Nanobody mutations against an OmpR/PhoB-type domain

The surface this nanobody covers centers on a helix and the loop leading into it, on an OmpR/PhoB-type domain-containing protein from an Erysipelotrichaceae bacterium. Nothing here is measured: every structure and outcome is computed.

Target: MEINMKLHLNKETRTVTSNGKSSRLTPIEYDILSYLMKHEDEVKSPEEIYQNVWKDDPFDCHLVISVHMRHIREKIEINPSRPQLIRVLRGKGYRFRESE

Starting nanobody: QVQLQESGGGLVQAGGSLRLSCAASGSLSSLGVNGWYRQAPGKEREFVAGITPSGFPFYADSVKGRFTISRDNAKNTVYLQMNSLKPEDTAVYYCAVIQRTGSGWDYYYEDLIFYWGQGTQVTVSS

In silico complex, binder last:
Amino acid sequence: MEINMKLHLNKETRTVTSNGKSSRLTPIEYDILSYLMKHEDEVKSPEEIYQNVWKDDPFDCHLVISVHMRHIREKIEINPSRPQLIRVLRGKGYRFRESE
Amino acid sequence: QVQLQESGGGLVQAGGSLRLSCAASGSLSSLGVNGWYRQAPGKEREFVAGITPSGFPFYADSVKGRFTISRDNAKNTVYLQMNSLKPEDTAVYYCAVIQRTGSGWDYYYEDLIFYWGQGTQVTVSS
């Protein structure tokens, strides 16, 4: 069902539309999702995500990223526990991809 | 299994302060994030603040600079100091422990287990 599905990300309202559902993103969630979407198909480590979004050196950032990533997945994935859009490559990072 | 009990909620005027406490009992993993979430009537539960096992705090943008999360490991207690309160902060506040599960296989999956307290009401009058 998600084949050819496209997210719509509205910068002005920080709103994401997925599967006919529209959700408000926090500024942090928006920045993370926007960064990953700009780099579709690239694997981004928690450190890379943290540096881009917080503009600061990453320290103990993997759990911080995991918490925010879960909140994003709850807003964009059909099943947040089985994500289709933002997947983890264990030991490496997160990858955004709309079409499998 | 972790059991969590919040305290310190109440009624306060805008501009005031409250300190929430979350006492943990039962099994507790030091590998998880200790956090606070809140839920206003008719709205979804939202993240407020968290503190990592190493003691690194992080906050929702809406509370940054006004709220401070801290942890006392000797008392097995997490605190949320809430200053400069606004009517928009009115909600039931929930303590949480958030653990990354050791999932089965998969390059593509990550899951978290949430343990929740019962909640404490914070009401900020104008």
């Amino acid at each position: 069902m998600e084949i050819n599905m496209k997210l719509h990300l509205n910068k002005e309202t920080r709103t994401v539309t997925s599967n006919g559902k529209s959700s408000r993103l926090t500024p942090i969630e928006y920045d993370i999702l926007s960064y990953l979407m700009k780099h579709e198909d690239e694997v981004k480590s928690p450190e890379e995500i943290y540096q881009n979004v917080w503009k600061d050196d990453p320290f103990d950032c993997h759990l911080v990223i995991s918490v925010h990533m879960r909140h994003i997945r709850e807003k964009i994935e059909i099943n947040p526990s089985r994500p289709q859009l933002i997947r983890v490559l264990r030991g490496k990072g997160y990858r955004f991809r709309e079409s499998e | 299994q972790v059991q969590l009990q919040e305290s310190g909620g109440g009624l306060v005027q805008a501009g005031g302060s409250l300190r929430l406490s979350c006492a943990a009992s039962g099994s507790l993993s030091s590998l998880g994030v200790n956090g606070w979430y809140r839920q206003a009537p008719g709205k979804e539960r939202e993240f407020v603040a968290g503190i990592t096992p190493s003691g690194f705090p992080f906050y929702a943008d809406s509370v940054k600079g006004r709220f401070t999360i801290s942890r006392d490991n000797a008392k097995n207690t997490v605190y949320l100091q809430m200053n400069s309160l606004k009517p928009e902060d009115t909600a039931v506040y929930y303590c949480a422990v958030i653990q990354r599960t050791g999932s089965g296989w998969d390059y593509y999956y990550e899951d978290l287990i949430f343990y929740w307290g019962q909640g404490t009401q914070v009401t900020v009058s104008s």

Numbering is sequential along each chain, with no antibody scheme. The binder's CDR2 meets target D60, while its framework and CDR loops line the target helix from L63 to H71. Each step mutates the current lead, initially the starting nanobody.

Up, down or flat: where do F56T and I113K send binding?

Prediction: Up. In CDR2, F56 rests on target V64, whereas threonine's hydroxyl hydrogen-bonds to target D60. CDR3 position 113 makes no lasting contact either way. The new bond is a plausible cause, though the mutations are not separated. Both enter the current lead.

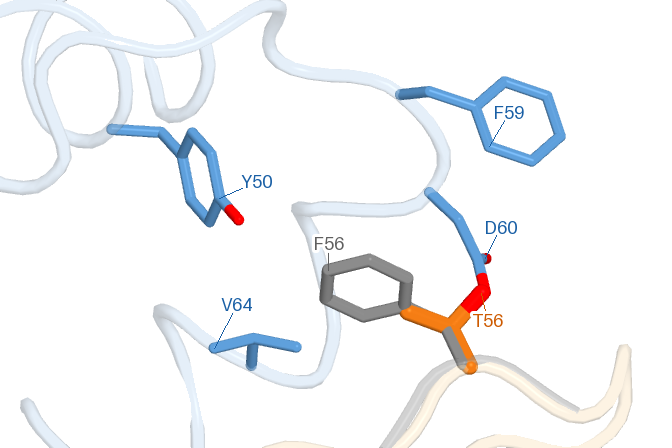
F56T near target F59, D60 and V64, with the old side chain gray, the new one orange and target residues blue. Each close-up shows one of several predicted models, with close polar atoms joined by dashes; the text follows the consensus of the predictions, so the two can differ.

Would D106S with L112S change how the current lead binds?

Prediction: Yes, it binds far more weakly. In CDR3, D106 grazes target R90 and G91, and L112 lies against target S66 and R70. The variant has no reliable modelled placement. Losing leucine's nonpolar bulk may matter, but either serine could be responsible.

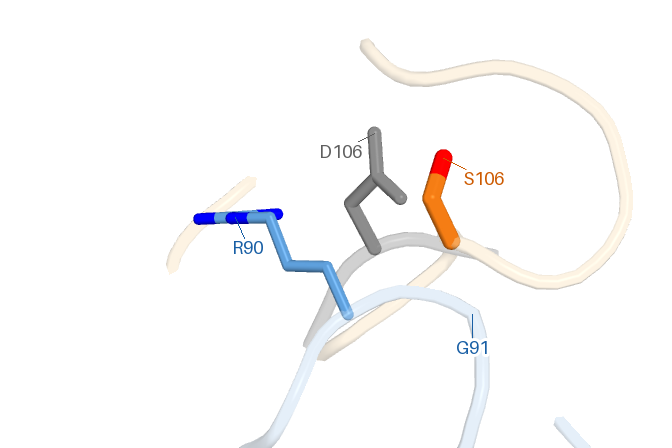
D106S beside target R90 and G91.

Good or bad for binding: R100F with Y108R, both in CDR3?

Prediction: Very bad. Position 100 keeps touching target L63. Y108 brushes target V88 and R90, while its replacement brushes target R73, where like charges may repel. Binder L112 also leaves target S66.

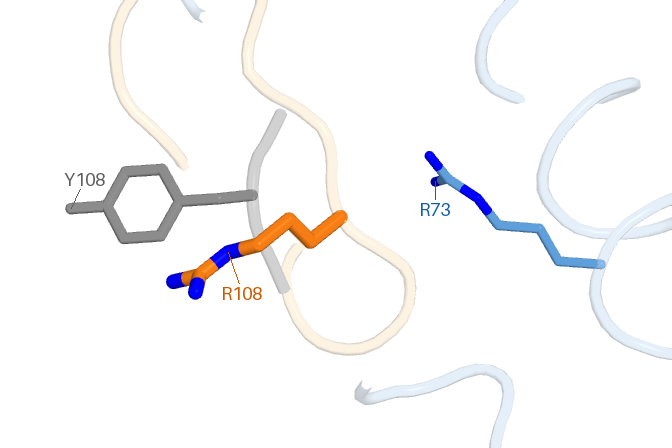
Y108R near target R73, with the old binder overlaid on the new pose.

Is the V33A, I98L variant a poorer binder than the current lead?

Prediction: Yes, much poorer. V33 in CDR1 and I98 in CDR3 both press on target V67. Alanine retains only target L63, leucine just skims both, and the binder shifts. Together they appear to loosen a hydrophobic fit around V67.

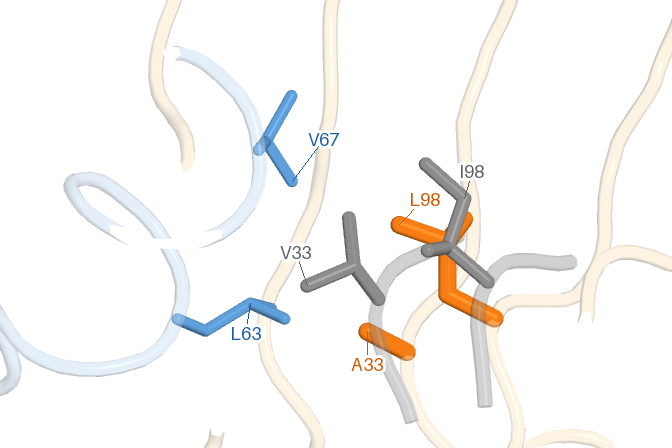
V33A and I98L beside target L63 and V67.

Should T52V with L112D count as a downgrade?

Prediction: Yes, a large one. Valine resembles threonine in shape but lacks the hydroxyl that bonds CDR2 to target D60. Aspartate at 112 holds no stable contact, despite the positive charge of target R70, and the binder moves. Either loss could contribute.

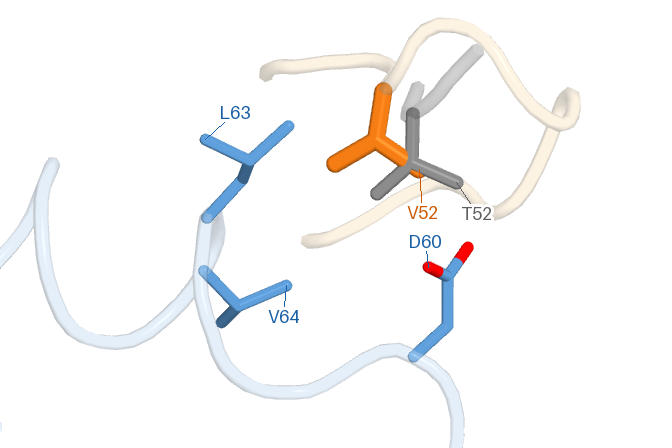
T52V near target D60, L63 and V64.

Does R100F alone move binding up, down or nowhere?

Prediction: Down. Phenylalanine keeps arginine's contact with target L63 and adds target S66, but binder L112 loses S66. The ring may crowd this spot. The drop is smaller than with Y108R included, suggesting that Y108R does harm of its own.

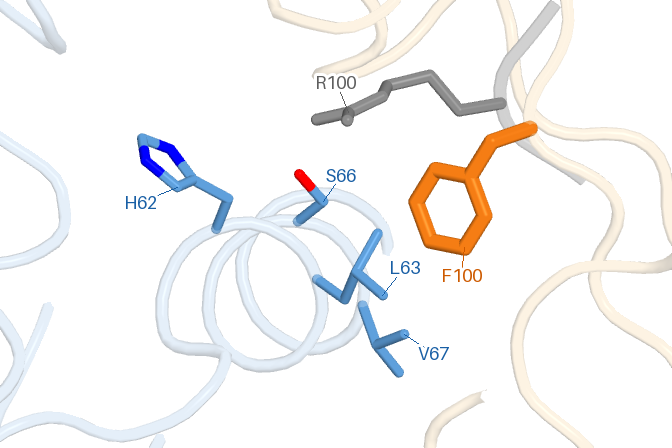
R100F beside target H62, L63, S66 and V67.

Would T56Q make any difference to binding?

Prediction: Yes, it weakens it. Glutamine rests against target F59 and gives up threonine's hydrogen bond to target D60. Polarity alone seems insufficient; the short side chain probably puts its donor at the right distance.

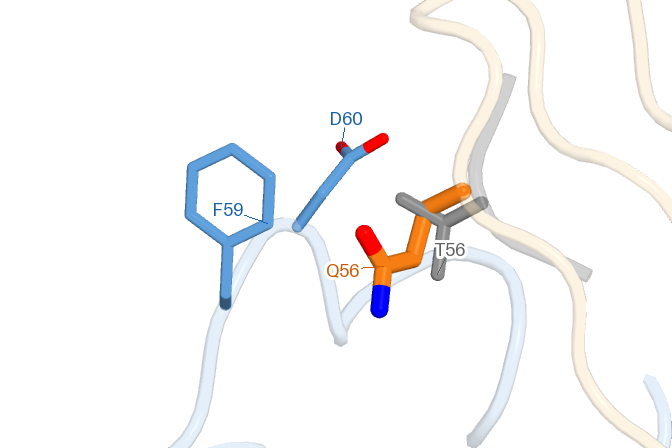
T56Q beside target F59 and D60.

Are S54T and Y107R together good or bad for binding?

Prediction: Neither. Threonine preserves serine's hydroxyl and its bond from CDR2 to target D60. Neither tyrosine nor arginine at CDR3 position 107 engages the target consistently. Binder W105 picks up target R90 without evident benefit, and the current lead stays.

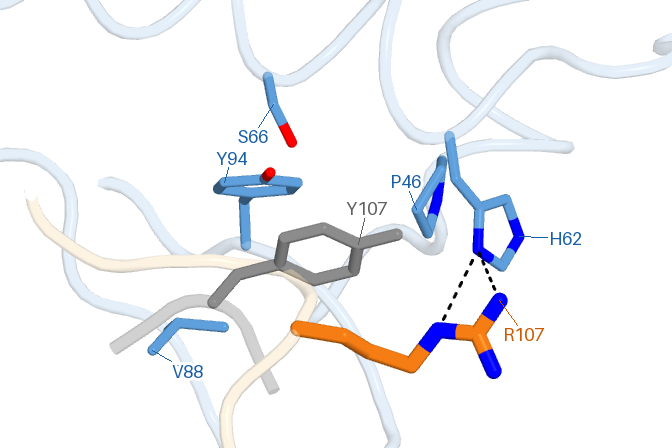
Y107R with target H62, S66, V88 and Y94.

Do W105N and L112Q make a poorer binder?

Prediction: Yes, a far poorer one. In CDR3, W105 lies on target P46 and G91, contacts that asparagine loses. Q112 still touches target R70 and hydrogen-bonds to the backbone of target S66. That bond apparently cannot offset replacing two hydrophobic side chains.

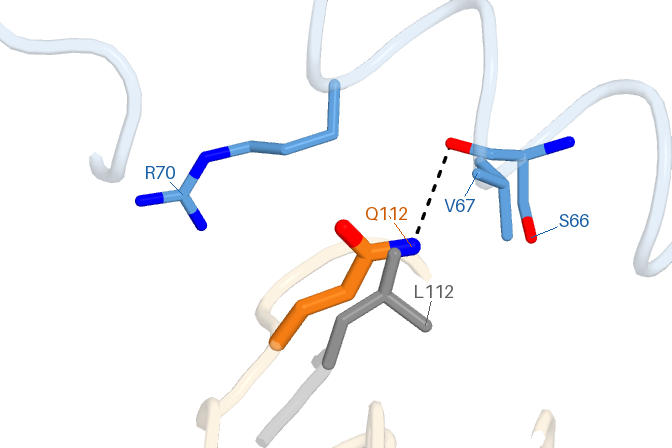
L112Q beside target S66, V67 and R70.

Is the CDR2 pair T52R and Y59L a downgrade from the current lead?

Prediction: Yes, a severe one. T52 hydrogen-bonds to target D60, while binder Y59 only grazes target I28. The variant cannot be placed with confidence. Arginine complements aspartate in charge but may be too long here; Y59L's share is unknown.

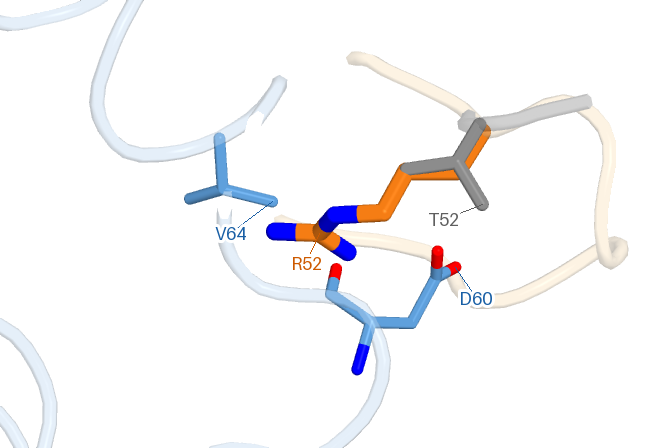
T52R near target D60 and V64, with the variant overlaid on the earlier pose.

Up, down or flat for L112N with F114S?

Prediction: Sharply down. L112 and F114 in CDR3 both lean on target R70, and no dependable binding arrangement emerges without them. Arginine's long stem offers nonpolar surface, which small polar residues probably cover poorly.

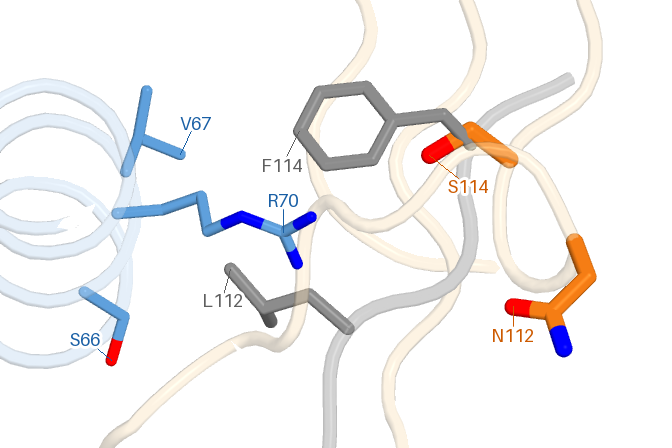
L112N and F114S near target S66, V67 and R70, with the variant overlaid on the earlier pose.

Would R100Y bind any differently from the current lead?

Prediction: Yes, more weakly. Tyrosine keeps the contact with target L63, and binder D106 and Y109 even gain hydrogen bonds to target G91 and R70, respectively. The contacts do not explain the decline, although both aromatic replacements fare worse than arginine.

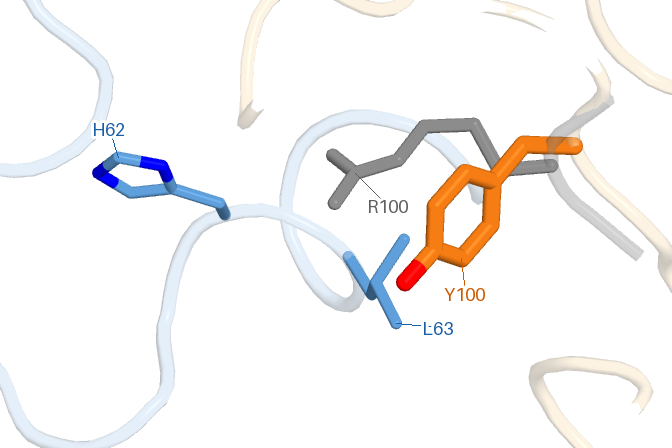
R100Y beside target H62 and L63.

Good or bad for binding: S54R with D106E?

Prediction: Good. R54 trades serine's hydrogen bond for packing against target F59 and D60, bringing positive charge near the acid. The longer E106 settles against target R90, which aspartate only brushes, though binder L112 loses target S66. Charge complementarity at either site could explain the gain. Both mutations join the current lead.

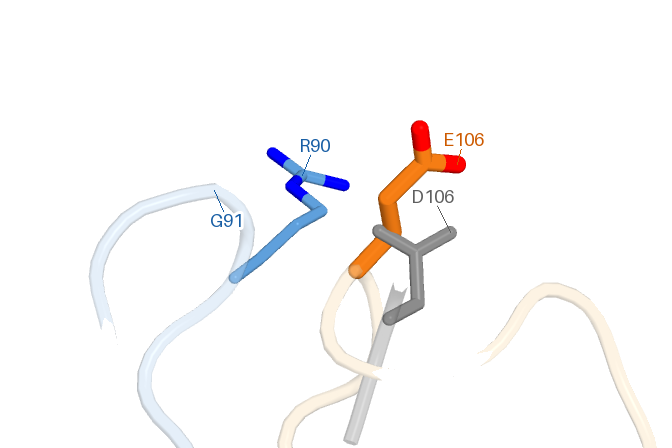
D106E beside target R90 and G91.

Is the F58Y, Y109D variant a poorer binder?

Prediction: Yes, markedly. F58 in CDR2 covers target V64, V67 and H68; Y109 in CDR3 lightly touches target S81 and V88. The variant finds no trustworthy placement. A hydroxyl may fit badly on that largely nonpolar patch, but losing the ring at 109 could also matter.

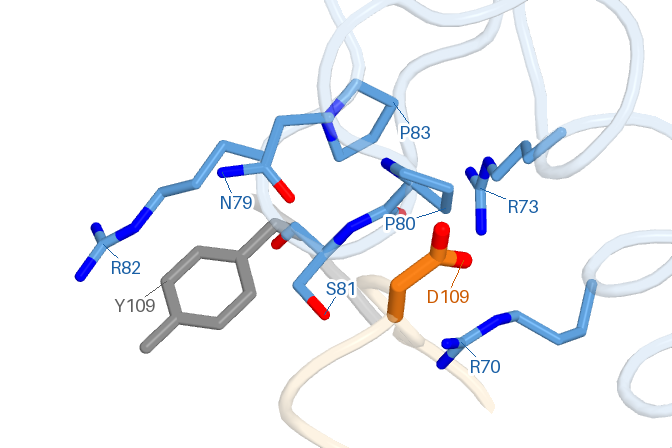
Y109D near target R70, R73, S81 and R82, with the variant overlaid on the earlier pose.

Should R100E with F114L be considered a downgrade?

Prediction: Yes. The two positions still touch target L63 and R70, respectively, but binder E110 loses target Y94, and L112 loses its backbone hydrogen bond to R70. The charge reversal or the smaller hydrophobe may unsettle CDR3.

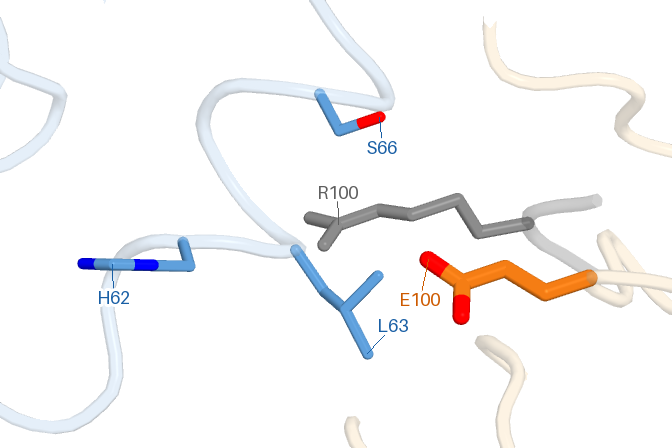
R100E beside target H62, L63 and S66.

Does I98V send binding up, down or nowhere?

Prediction: Far down. One carbon shorter, valine no longer holds contact with target V67, and framework D61 loses a bond to the backbone of target I28. Since leucine also makes poor contact here, both length and branching seem important.

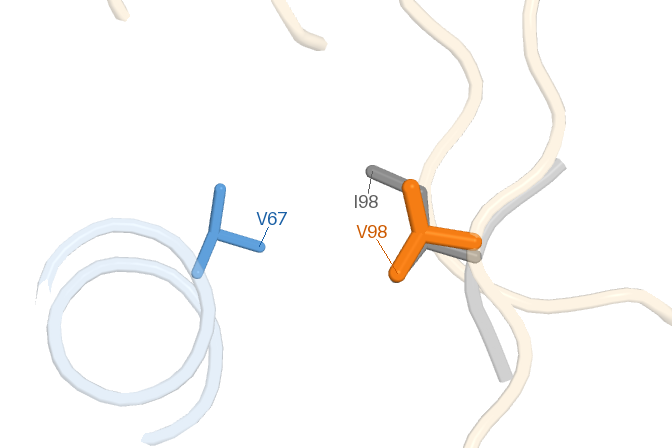
I98V beside target V67.

Would L112I leave binding any different?

Prediction: No, essentially the same. Isoleucine retains both the packing on target R70 and the backbone hydrogen bond to it, though binder D61 loses its bond to target I28. Similar hydrophobic bulk seems sufficient. The current lead keeps leucine.

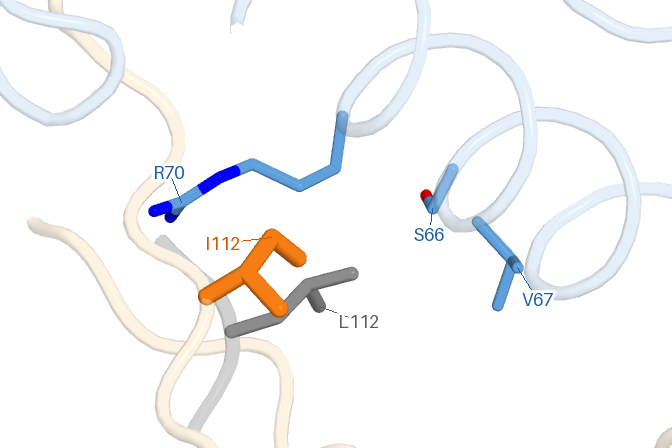
L112I beside target S66, V67 and R70.

Is E110Y good or bad for binding?

Prediction: Bad. From CDR3, E110 hydrogen-bonds to target S66 and Y94 and forms a salt bridge with target R73. Tyrosine merely grazes R73; an uncharged ring apparently cannot replace a carboxylate serving this network.

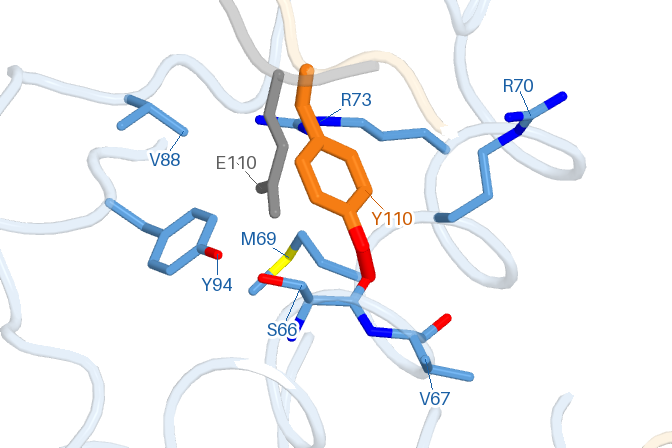
E110Y with target S66, R73, V88 and Y94.

Does Y107W make a poorer binder than the current lead?

Prediction: No, a better one. Y107 skims target V88 and R90, whereas tryptophan spreads over target R87, V88, L89 and R95. Neighboring E106 gains a backbone-to-backbone hydrogen bond with R90. The broader ring likely seats CDR3 on these strands, outweighing the bonds lost by binder D61 and L112. Y107W is kept.

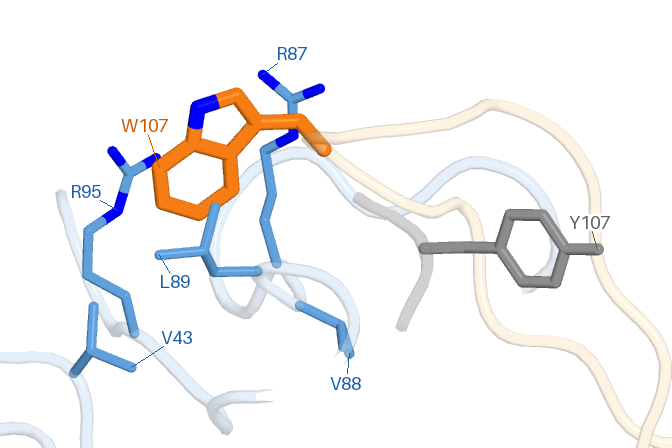
Y107W with target R87, V88, L89 and R95, with the old binder overlaid on the new pose.

The best design overall carries S54R, F56T, D106E, Y107W and I113K. It is predicted to bind far better than the start, with a confidently modelled interface.

Final nanobody: QVQLQESGGGLVQAGGSLRLSCAASGSLSSLGVNGWYRQAPGKEREFVAGITPRGTPFYADSVKGRFTISRDNAKNTVYLQMNSLKPEDTAVYYCAVIQRTGSGWEWYYEDLKFYWGQGTQVTVSS

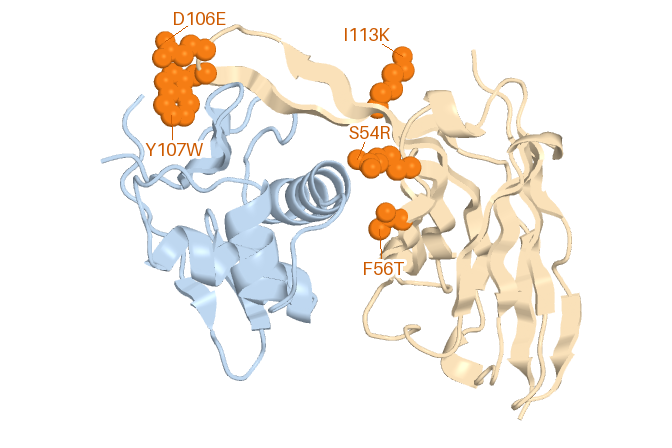
The final complex, with the target pale blue, the binder pale orange and side chains that differ from the start as orange spheres.

The predictions favor closely fitted hydrophobic side chains along the target helix: isoleucine at binder position 98 against target V67, and leucine or isoleucine at 112 against target R70. Binder V33, F58 and F114 also line this helix, though they change only in pairs, and the untested framework residues Y37 and F47 cover target H71. Around target D60, the favored arrangement is threonine at binder 52 and 56, with arginine accommodated at 54. CDR3 does best with arginine at 100, glutamate at 110 for target S66, R73 and Y94, and tryptophan at 107 on the target strands, beside E106.

The same predictions argue against shortening I98, putting aromatics at 100, lengthening T56 to glutamine or trading E110 for tyrosine. Every variant with a polar residue at 112 also fares badly, although each carries a second mutation.